# Fitting a nanobody to an acidic and aromatic patch of aldehyde dehydrogenase

How does a protein grip a surface that mixes negative charges, aromatic rings and exposed backbone? Rings favor burial, while charges and backbone groups need new partners if they give up water. A site on an aldehyde dehydrogenase from Bacteroidota poses this problem to a 115-residue nanobody.

Target sequence: MSYDLVLWKRSSRTKTAMLKECFESIMEEKDHTAMEFFDEKTFFTDMETEFGTQQAQYFGEEIDNCPFLYETGKGDYGNWILFNLVWSDYQDTTSNIVAIAVKNGIMVYDPQRESVYGNRRPKKD

Starting nanobody: QLQLVESGGGLVQAGGSMRLSCAASRNIYRFIMGWHRQAPGKQRELVAKISSGIPDLADSVKGRFTISRDNTKNTVYLQMNSLKVEDTAVYYCAALRASSRSFYWGQGTQVTVSS

Predicted complex (target, then binder):
């Protein structure tokens, strides 16, 4: 059993009811009109700074020793990142991923909790 | 299931170049793809991997090797330049599907660099 996080950039068209629809589309390897493209290079550069190159270099049969693995995809409307975390230590890893996503303007969907991080724009004063 | 078939190996003189190919039996778009190698008497080691177009190469091959992928052909390439005798190994294509934590190997292709 693994802990999953799904990252995408929400469009201005995104409503709360659409978040689970976006997640379900991504699980079927499809995008959704409520998504936008975001810069994966900057995000992964920040990930490497936080977790080090050891995590990025772990690519072998002992993948269960890796705190997280990820895959990416894109469609006509946007791209996404799917993280697969080891269950035993997912809380610390999630906190760090969320911080980096928020810094990069990327939303994090947690399908286990049906919760959302980093999706909101603050109101002006 | 994913099947991986390497090609392009063989004999090459030191200083030469060689390009390895890895053909996958299905769409590789969501896979992290890469290459390992195993020299005689040594453990298998990571050479290079590539995710959404972001390459990561082992220090011993940086500046000499390049990894790339063509998702429309379900193929991954390893371009090897400035080859050294110590690059002699069996090179294995590998693939990772993160969502299932599944890891797949090819059968390997021999690269022999002669001095």
């Amino acid at each position: 059993m693994s802990y999953d996080l799904v990252l995408w950039k929400r469009s201005s068209r995104t409503k709360t009811a659409m978040l689970k629809e976006c997640f379900e589309s991504i699980m079927e390897e499809k995008d959704h009109t409520a998504m936008e493209f975001f810069d994966e290079k900057t995000f992964f550069t920040d990930m490497e700074t936080e977790f080090g190159t050891q995590q990025a270099q772990y690519f072998g049969e002992e993948i269960d020793n890796c705190p997280f693995l990820y895959e990416t995809g894109k469609g006509d409307y946007g791209n996404w990142i799917l993280f697969n975390l080891v269950w035993s230590d997912y809380q610390d890893t999630t906190s760090n991923i969320v911080a980096i996503a928020v810094k990069n303007g990327i939303m994090v969907y947690d399908p286990q909790r049906e919760s959302v991080y980093g999706n909101r724009r603050p109101k002006k004063d | 299931q994913l099947q991986l078939v390497e090609s392009g190996g063989g004999l090459v003189q030191a200083g030469g170049s060689m390009r390895l190919s890895c053909a996958a039996s299905r769409n590789i778009y969501r896979f992290i793809m890469g290459w390992h190698r195993q020299a005689p008497g040594k453990q298998r080691e990571l050479v290079a991997k590539i995710s959404s177009g972001i390459p990561d190469l082992a220090d011993s091959v940086k500046g000499r090797f390049t990894i790339s992928r063509d998702n429309t052909k379900n193929t991954v390439y390893l371009q090897m330049n400035s080859l050294k005798v110590e690059d002699t190994a069996v090179y294995y294509c590998a693939a990772l599907r993160a969502s299932s934590r599944s890891f797949y190997w090819g059968q390997g292709t021999q690269v022999t660099v002669s001095s």

Numbering is sequential along each chain and follows no antibody scheme. All structures and binding changes here are computational predictions, not experimental observations.

At the start, binder I32, H36, L46, K49, A94, L96 and F103 surround target F59. The binder's CDR2 and CDR3 loops meet the target strand spanning L69 to T72, and CDR1 reaches target E29 and K74. Each mutant is made from the best design so far and compared with it.

## CDR3 and its CDR2 neighbor

Problem: Binder S99 in CDR3 lies beside target E71. What does S99K do?

Solution: Computed binding goes up, and K99 is carried forward. The serine's side-chain hydrogen bond to target E71 disappears, while the backbone bond stays. A positive charge may suit this acidic neighborhood, although no salt bridge appears.

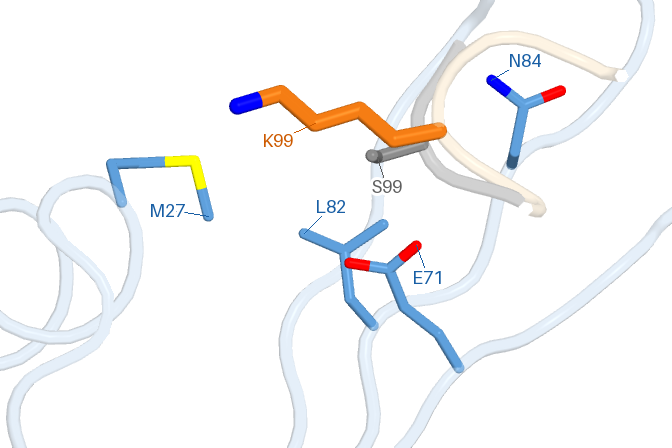
S99K, with the old side chain gray, the new one orange, and target M27, E71, L82 and N84 blue. The close-ups each come from a single predicted structure, whose polar contacts are dashed; the text follows the consensus of the predictions, so the two can differ.

Problem: F103M replaces a CDR3 ring with a flexible hydrophobic chain. How does the mutant fare?

Solution: It is far inferior by the score, so F103 stays. The ring lies against target F59, G60 and E61, whereas the mutant cannot be placed reliably. A flat face probably suits this target loop, where glycine leaves the backbone accessible.

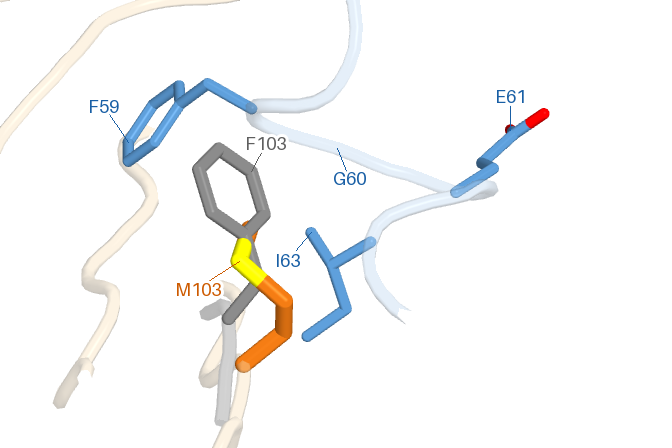
F103M beside target F59, G60, E61 and I63.

Problem: What follows when S51Q lengthens a polar side chain in CDR2?

Solution: Computed binding is about unchanged, and S51 is retained. Serine only grazes target T72. Glutamine rests on target Y70 and hydrogen-bonds to its backbone, while binder K99 gains a bond to the backbone of target M27. The new bonds may merely repay the cost of shedding water.

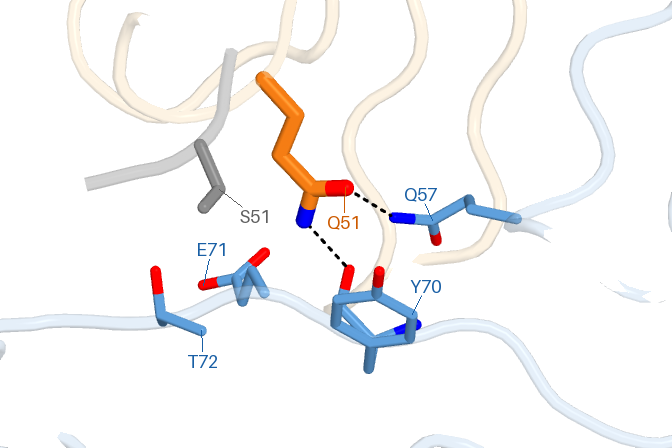
S51Q beside target Q57, Y70, E71 and T72.

Problem: S102T adds a methyl group in CDR3. What is its effect?

Solution: The modelled interaction gets much weaker, and the mutation is dropped. Serine just brushes target I63, so contacts do not explain why the mutant's placement becomes uncertain. Branching next to the backbone may disturb the loop's shape.

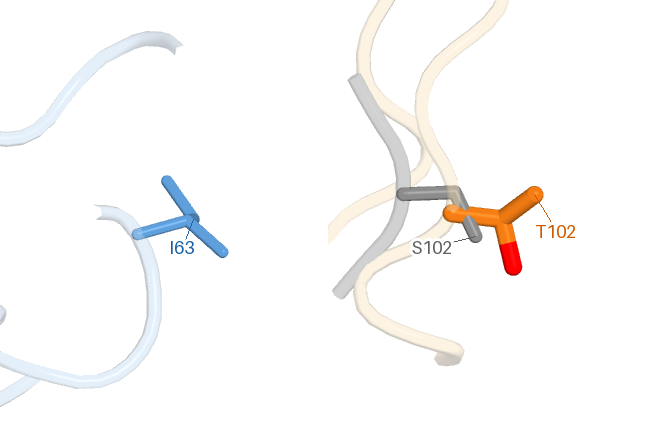
S102T next to target I63.

Problem: L96K brings a positive charge to CDR3. How does the prediction respond?

Solution: Computed binding goes down sharply, so L96 remains. Leucine nestles against target F59 and L69, and lysine yields no dependable complex. Burying a charge between those hydrophobic side chains is probably costly, even on an acidic target.

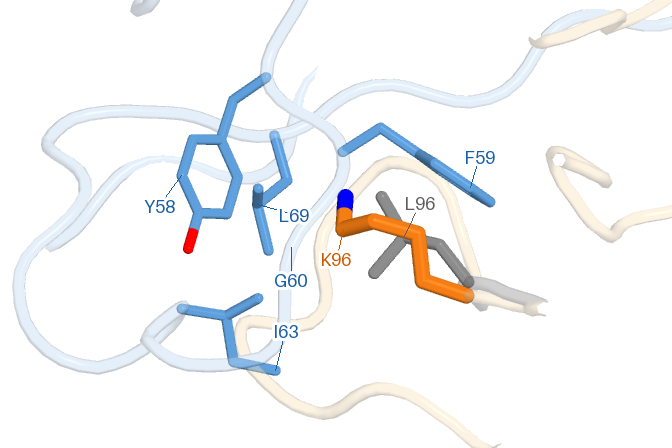
L96K laid onto the earlier design's pose, near target F59, I63 and L69.

Problem: What happens when S100I accompanies F103M in CDR3?

Solution: The pair is inferior by the score and is discarded. Binder M103 touches target F59, G60 and I63 but loses E61, as does binder W105. Binder R44 gains a salt bridge to that glutamate, and binder I54 and L96 reach target K41 and I63, respectively. The loss is milder than with F103M alone, so S100I seems to cushion it, although neither serine nor isoleucine there holds a steady target contact.

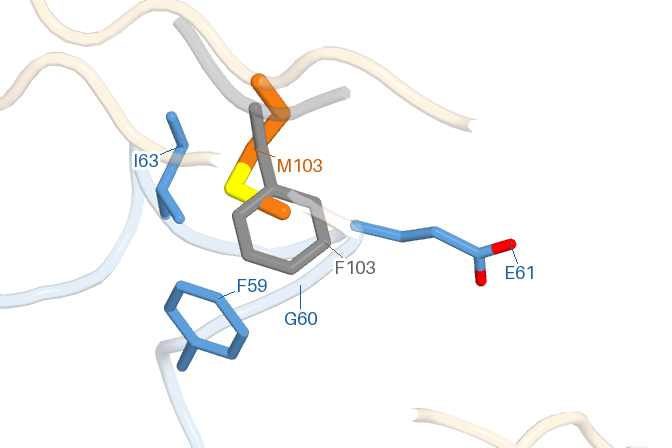
F103M in the double mutant, with target F59, G60, E61 and I63.

## Around target F59 and the Y70 strand

Problem: G34A enlarges a CDR1 residue, and S51F puts a ring in CDR2. What do they do together?

Solution: The modelled interaction gets far weaker, and neither is kept. Binder G34 and S51 only skim target F59 and T72, respectively, and the mutant has no trustworthy placement. Crowding is plausible, but either mutation could be responsible.

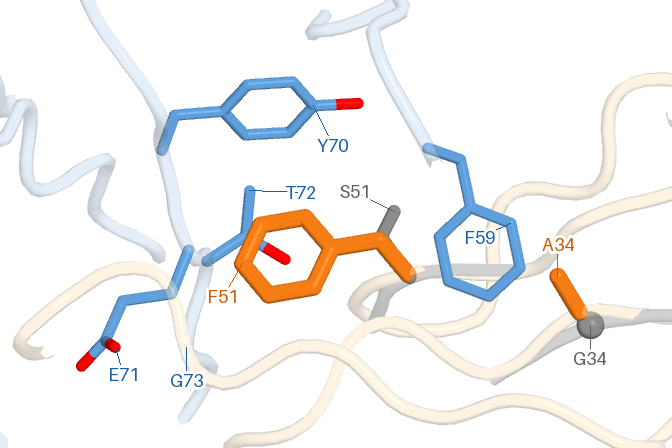
G34A and S51F laid onto the earlier design's pose, near target F59, Y70 and T72.

Problem: S52T adds a methyl in CDR2 and F103Y a hydroxyl in CDR3. Where does this mutant rank?

Solution: It is greatly inferior by the score and is set aside. Binder S52 hydrogen-bonds to target T72 through both backbone and side chain, and binder F103 covers the target's F59 loop. Either snug fit might be upset, but the mutant's geometry is too uncertain to say which.

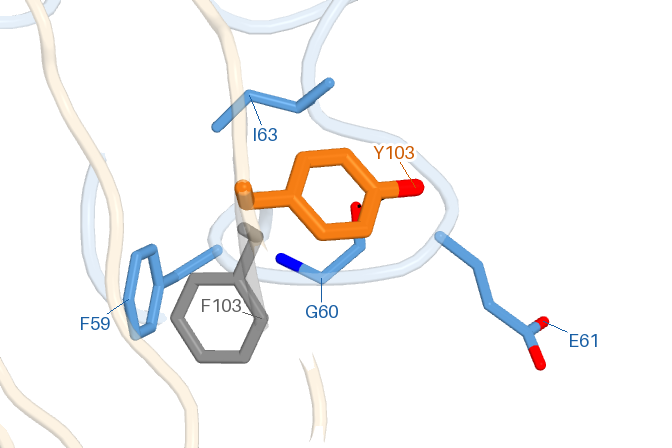
F103Y beside target F59, G60, E61 and I63.

Problem: K49H puts a shorter, mostly neutral side chain in CDR2. What results?

Solution: Computed binding goes down steeply, so K49 stays. Lysine hydrogen-bonds to target Q57 and Y70 and lies along F59, while histidine gives no convincing complex. It may lack the reach to reproduce those contacts.

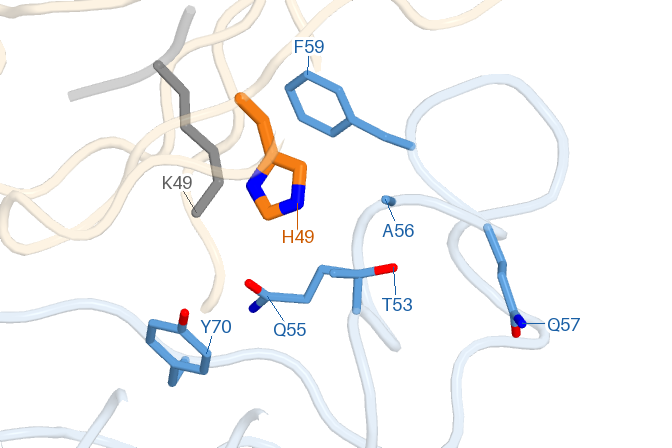
K49H among target A56, Q57, F59 and Y70.

Problem: How does a more hydrophobic CDR2, carrying K49Y and S52L, compare?

Solution: It is roughly level by the score and is not adopted. Both positions lose their hydrogen bonds, but binder Y49 still meets target F59, and binder L52 lies against target F44, Y70 and T72. The nanobody shifts, so its Y29 and L46 gain packing while its H36 and A94 stop packing against target F59. Hydrophobic contact in the new pose apparently offsets the lost bonds.

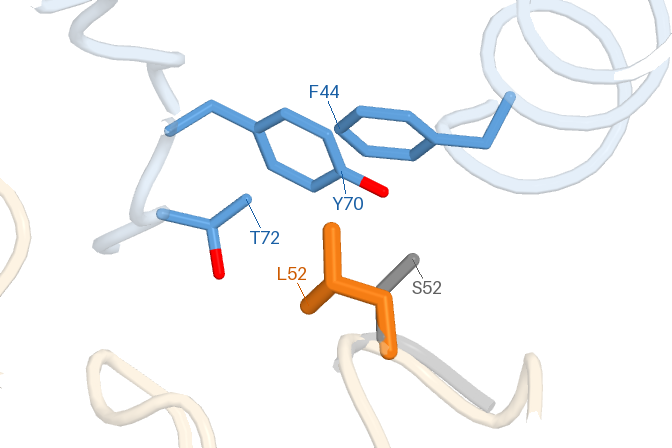
S52L with the old binder laid onto the new pose, near target F44, Y70 and T72.

Problem: What does the small polar side chain of F103S do in CDR3?

Solution: The modelled interaction gets much weaker, and F103 is again retained. No reliable arrangement emerges, presumably because serine cannot cover target F59, G60 and E61 as the ring does.

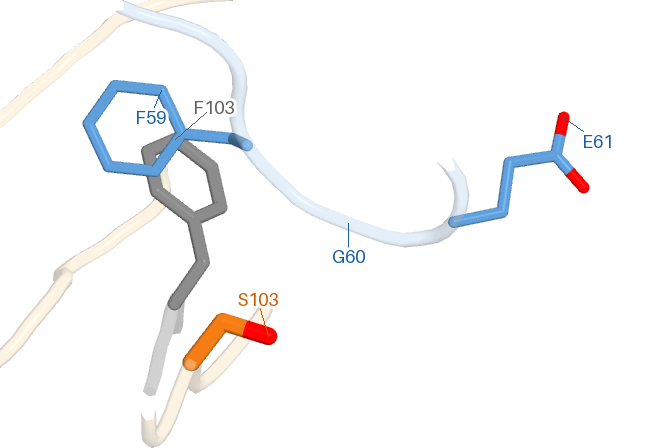
F103S beside target F59, G60 and E61.

## The loops along the target's strands

Problem: Y29R adds a charge in CDR1, while K99S restores the original CDR3 serine. What is the net effect?

Solution: The mutant is superior by the score and becomes the best design so far. Binder S99 regains its side-chain bond to target E71, and binder L96 loses contact with target L69. Tyrosine's bond to the backbone of target K74 goes, and arginine only grazes target E29 and T72. This design differs from the start by Y29R alone, so that mutation earns the gain over the start. Contacts do not explain it, though longer-range attraction to the acidic surface might.

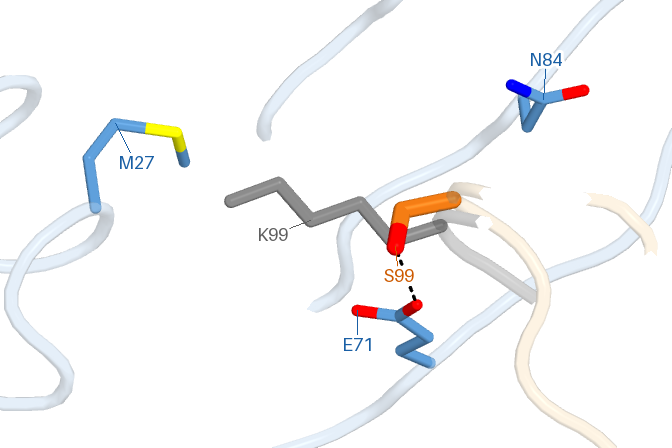
K99S near target M27, E71 and N84.

Problem: What comes of pairing S100I with S102T in CDR3?

Solution: Computed binding goes down, and both serines stay. Binder position 100 still has no lasting partner, and 102 still brushes target I63. Elsewhere, binder L96 regains target L69, but binder I32 leaves target Y70, and binder K49 and A98 lose hydrogen bonds to target Q57 and E71, respectively. The harm seems indirect.

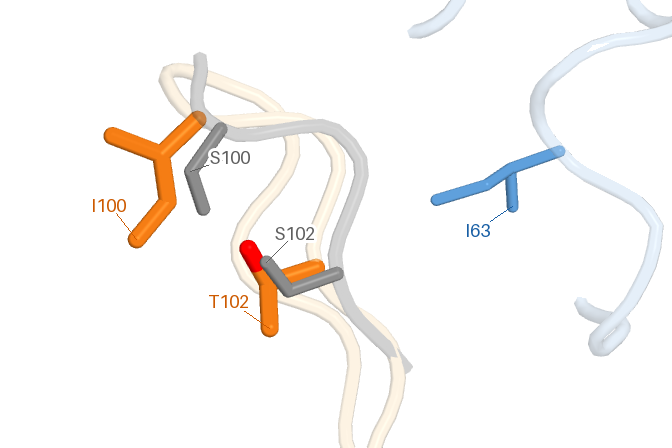
S100I and S102T with target I63.

Problem: S52K places a long, positive side chain in CDR2. Which way does the prediction move?

Solution: The modelled interaction gets weaker, so S52 remains. Lysine bonds to the backbone of target T72 but lacks serine's paired bonds and its contact with target G73. CDR3 gains contacts with target N84 and V86, while binder R30 loses a salt bridge to target E71, and binder I32 and K49 again lose contacts. Serine probably lets this loop sit closer to the strand.

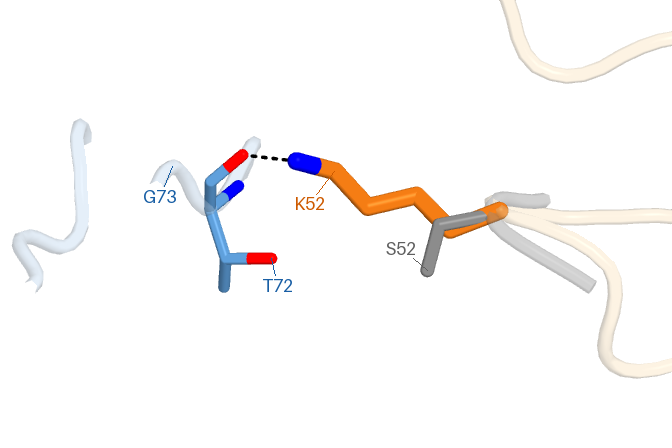
S52K with the old binder laid onto the new pose, beside target T72 and G73.

Problem: How does S102T alone behave now that the binder carries R29 and S99?

Solution: It is far inferior by the score and is rejected. The light touch on target I63 persists, but binder I32, K49 and F103 lose contacts with target Y70, Q57 and E61, respectively. This again suggests a distorted loop, and the milder loss alongside S100I again suggests cushioning.

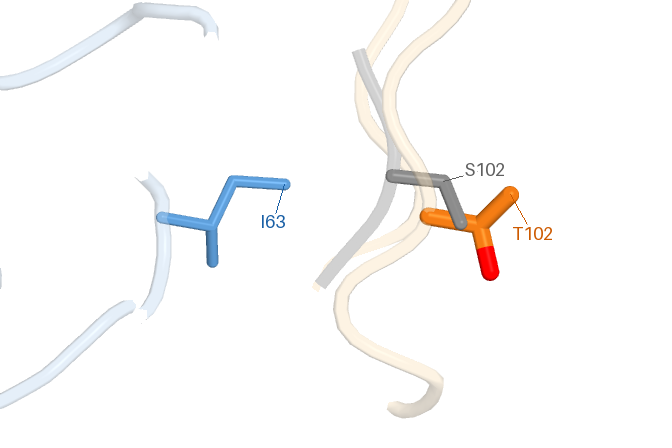
The single mutation S102T beside target I63.

Problem: And what does F103M do in this background?

Solution: Computed binding goes down a long way, and phenylalanine stays. Its contacts with target F59, G60 and E61 give way to an unresolved placement, consistent with a flexible chain being a poor substitute for the ring.

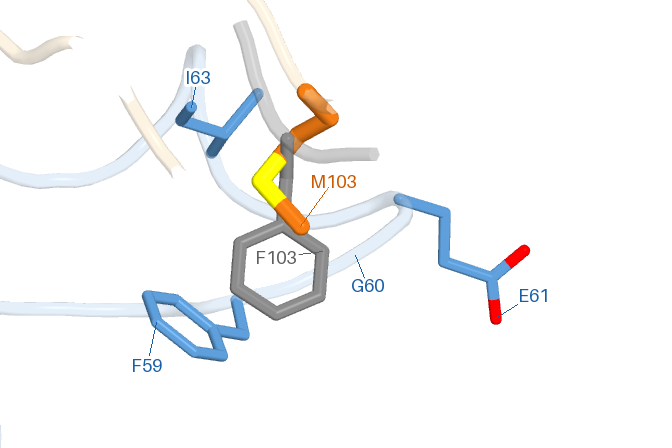
F103M near target F59, G60, E61 and I63.

Problem: G53T gives a CDR2 glycine a small, branched side chain. What changes?

Solution: The modelled interaction gets stronger, and T53 is kept. Glycine has no consistent partner, whereas threonine rests against target K74. It probably adds useful surface against the lysine's hydrocarbon stem.

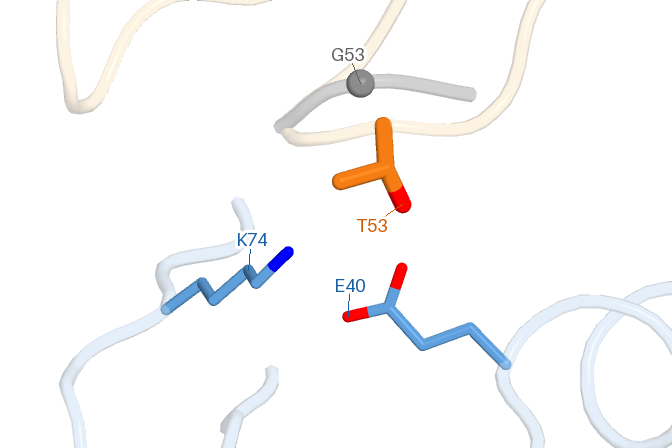
G53T near target E40 and K74.

## The whole interface

The best design overall carries Y29R and G53T. It is far superior to the start by the score, and its interface is predicted with confidence.

Final nanobody: QLQLVESGGGLVQAGGSMRLSCAASRNIRRFIMGWHRQAPGKQRELVAKISSTIPDLADSVKGRFTISRDNTKNTVYLQMNSLKVEDTAVYYCAALRASSRSFYWGQGTQVTVSS

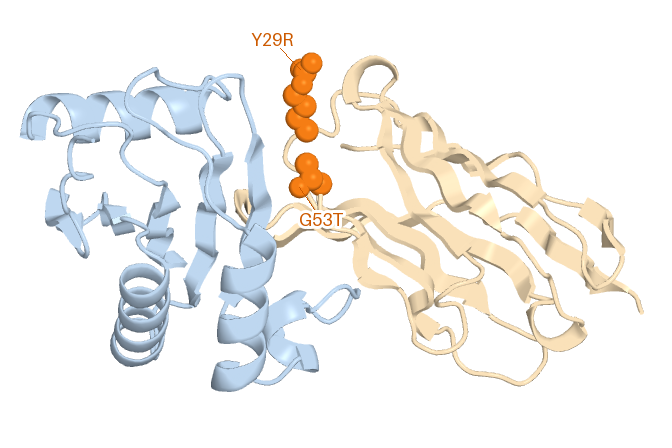
The final complex, with the target pale blue, the binder pale orange, and the Y29R and G53T side chains as orange spheres.

The predictions favor enclosing target F59 with binder I32, H36, L46, A94, L96 and F103, with leucine preferred to lysine at 96 and phenylalanine preferred at 103. Polar contacts surround this core: binder K49 bonds to target Q57 and Y70, binder S52 to target E40 and T72, binder R97 and S99 to target E71, binder R101 to target N84 and nearby backbone, and binder W105 to target E61.

At the binder's edges, they favor arginine at 29 and threonine at 53. Lysine at 99 helps the starting design but is untested alongside R29, while S51Q and the K49Y and S52L pair are tolerated without gain. The predictions argue against burying a charge at 96, removing the ring at 103, branching at 102, and introducing histidine at 49 or lysine at 52.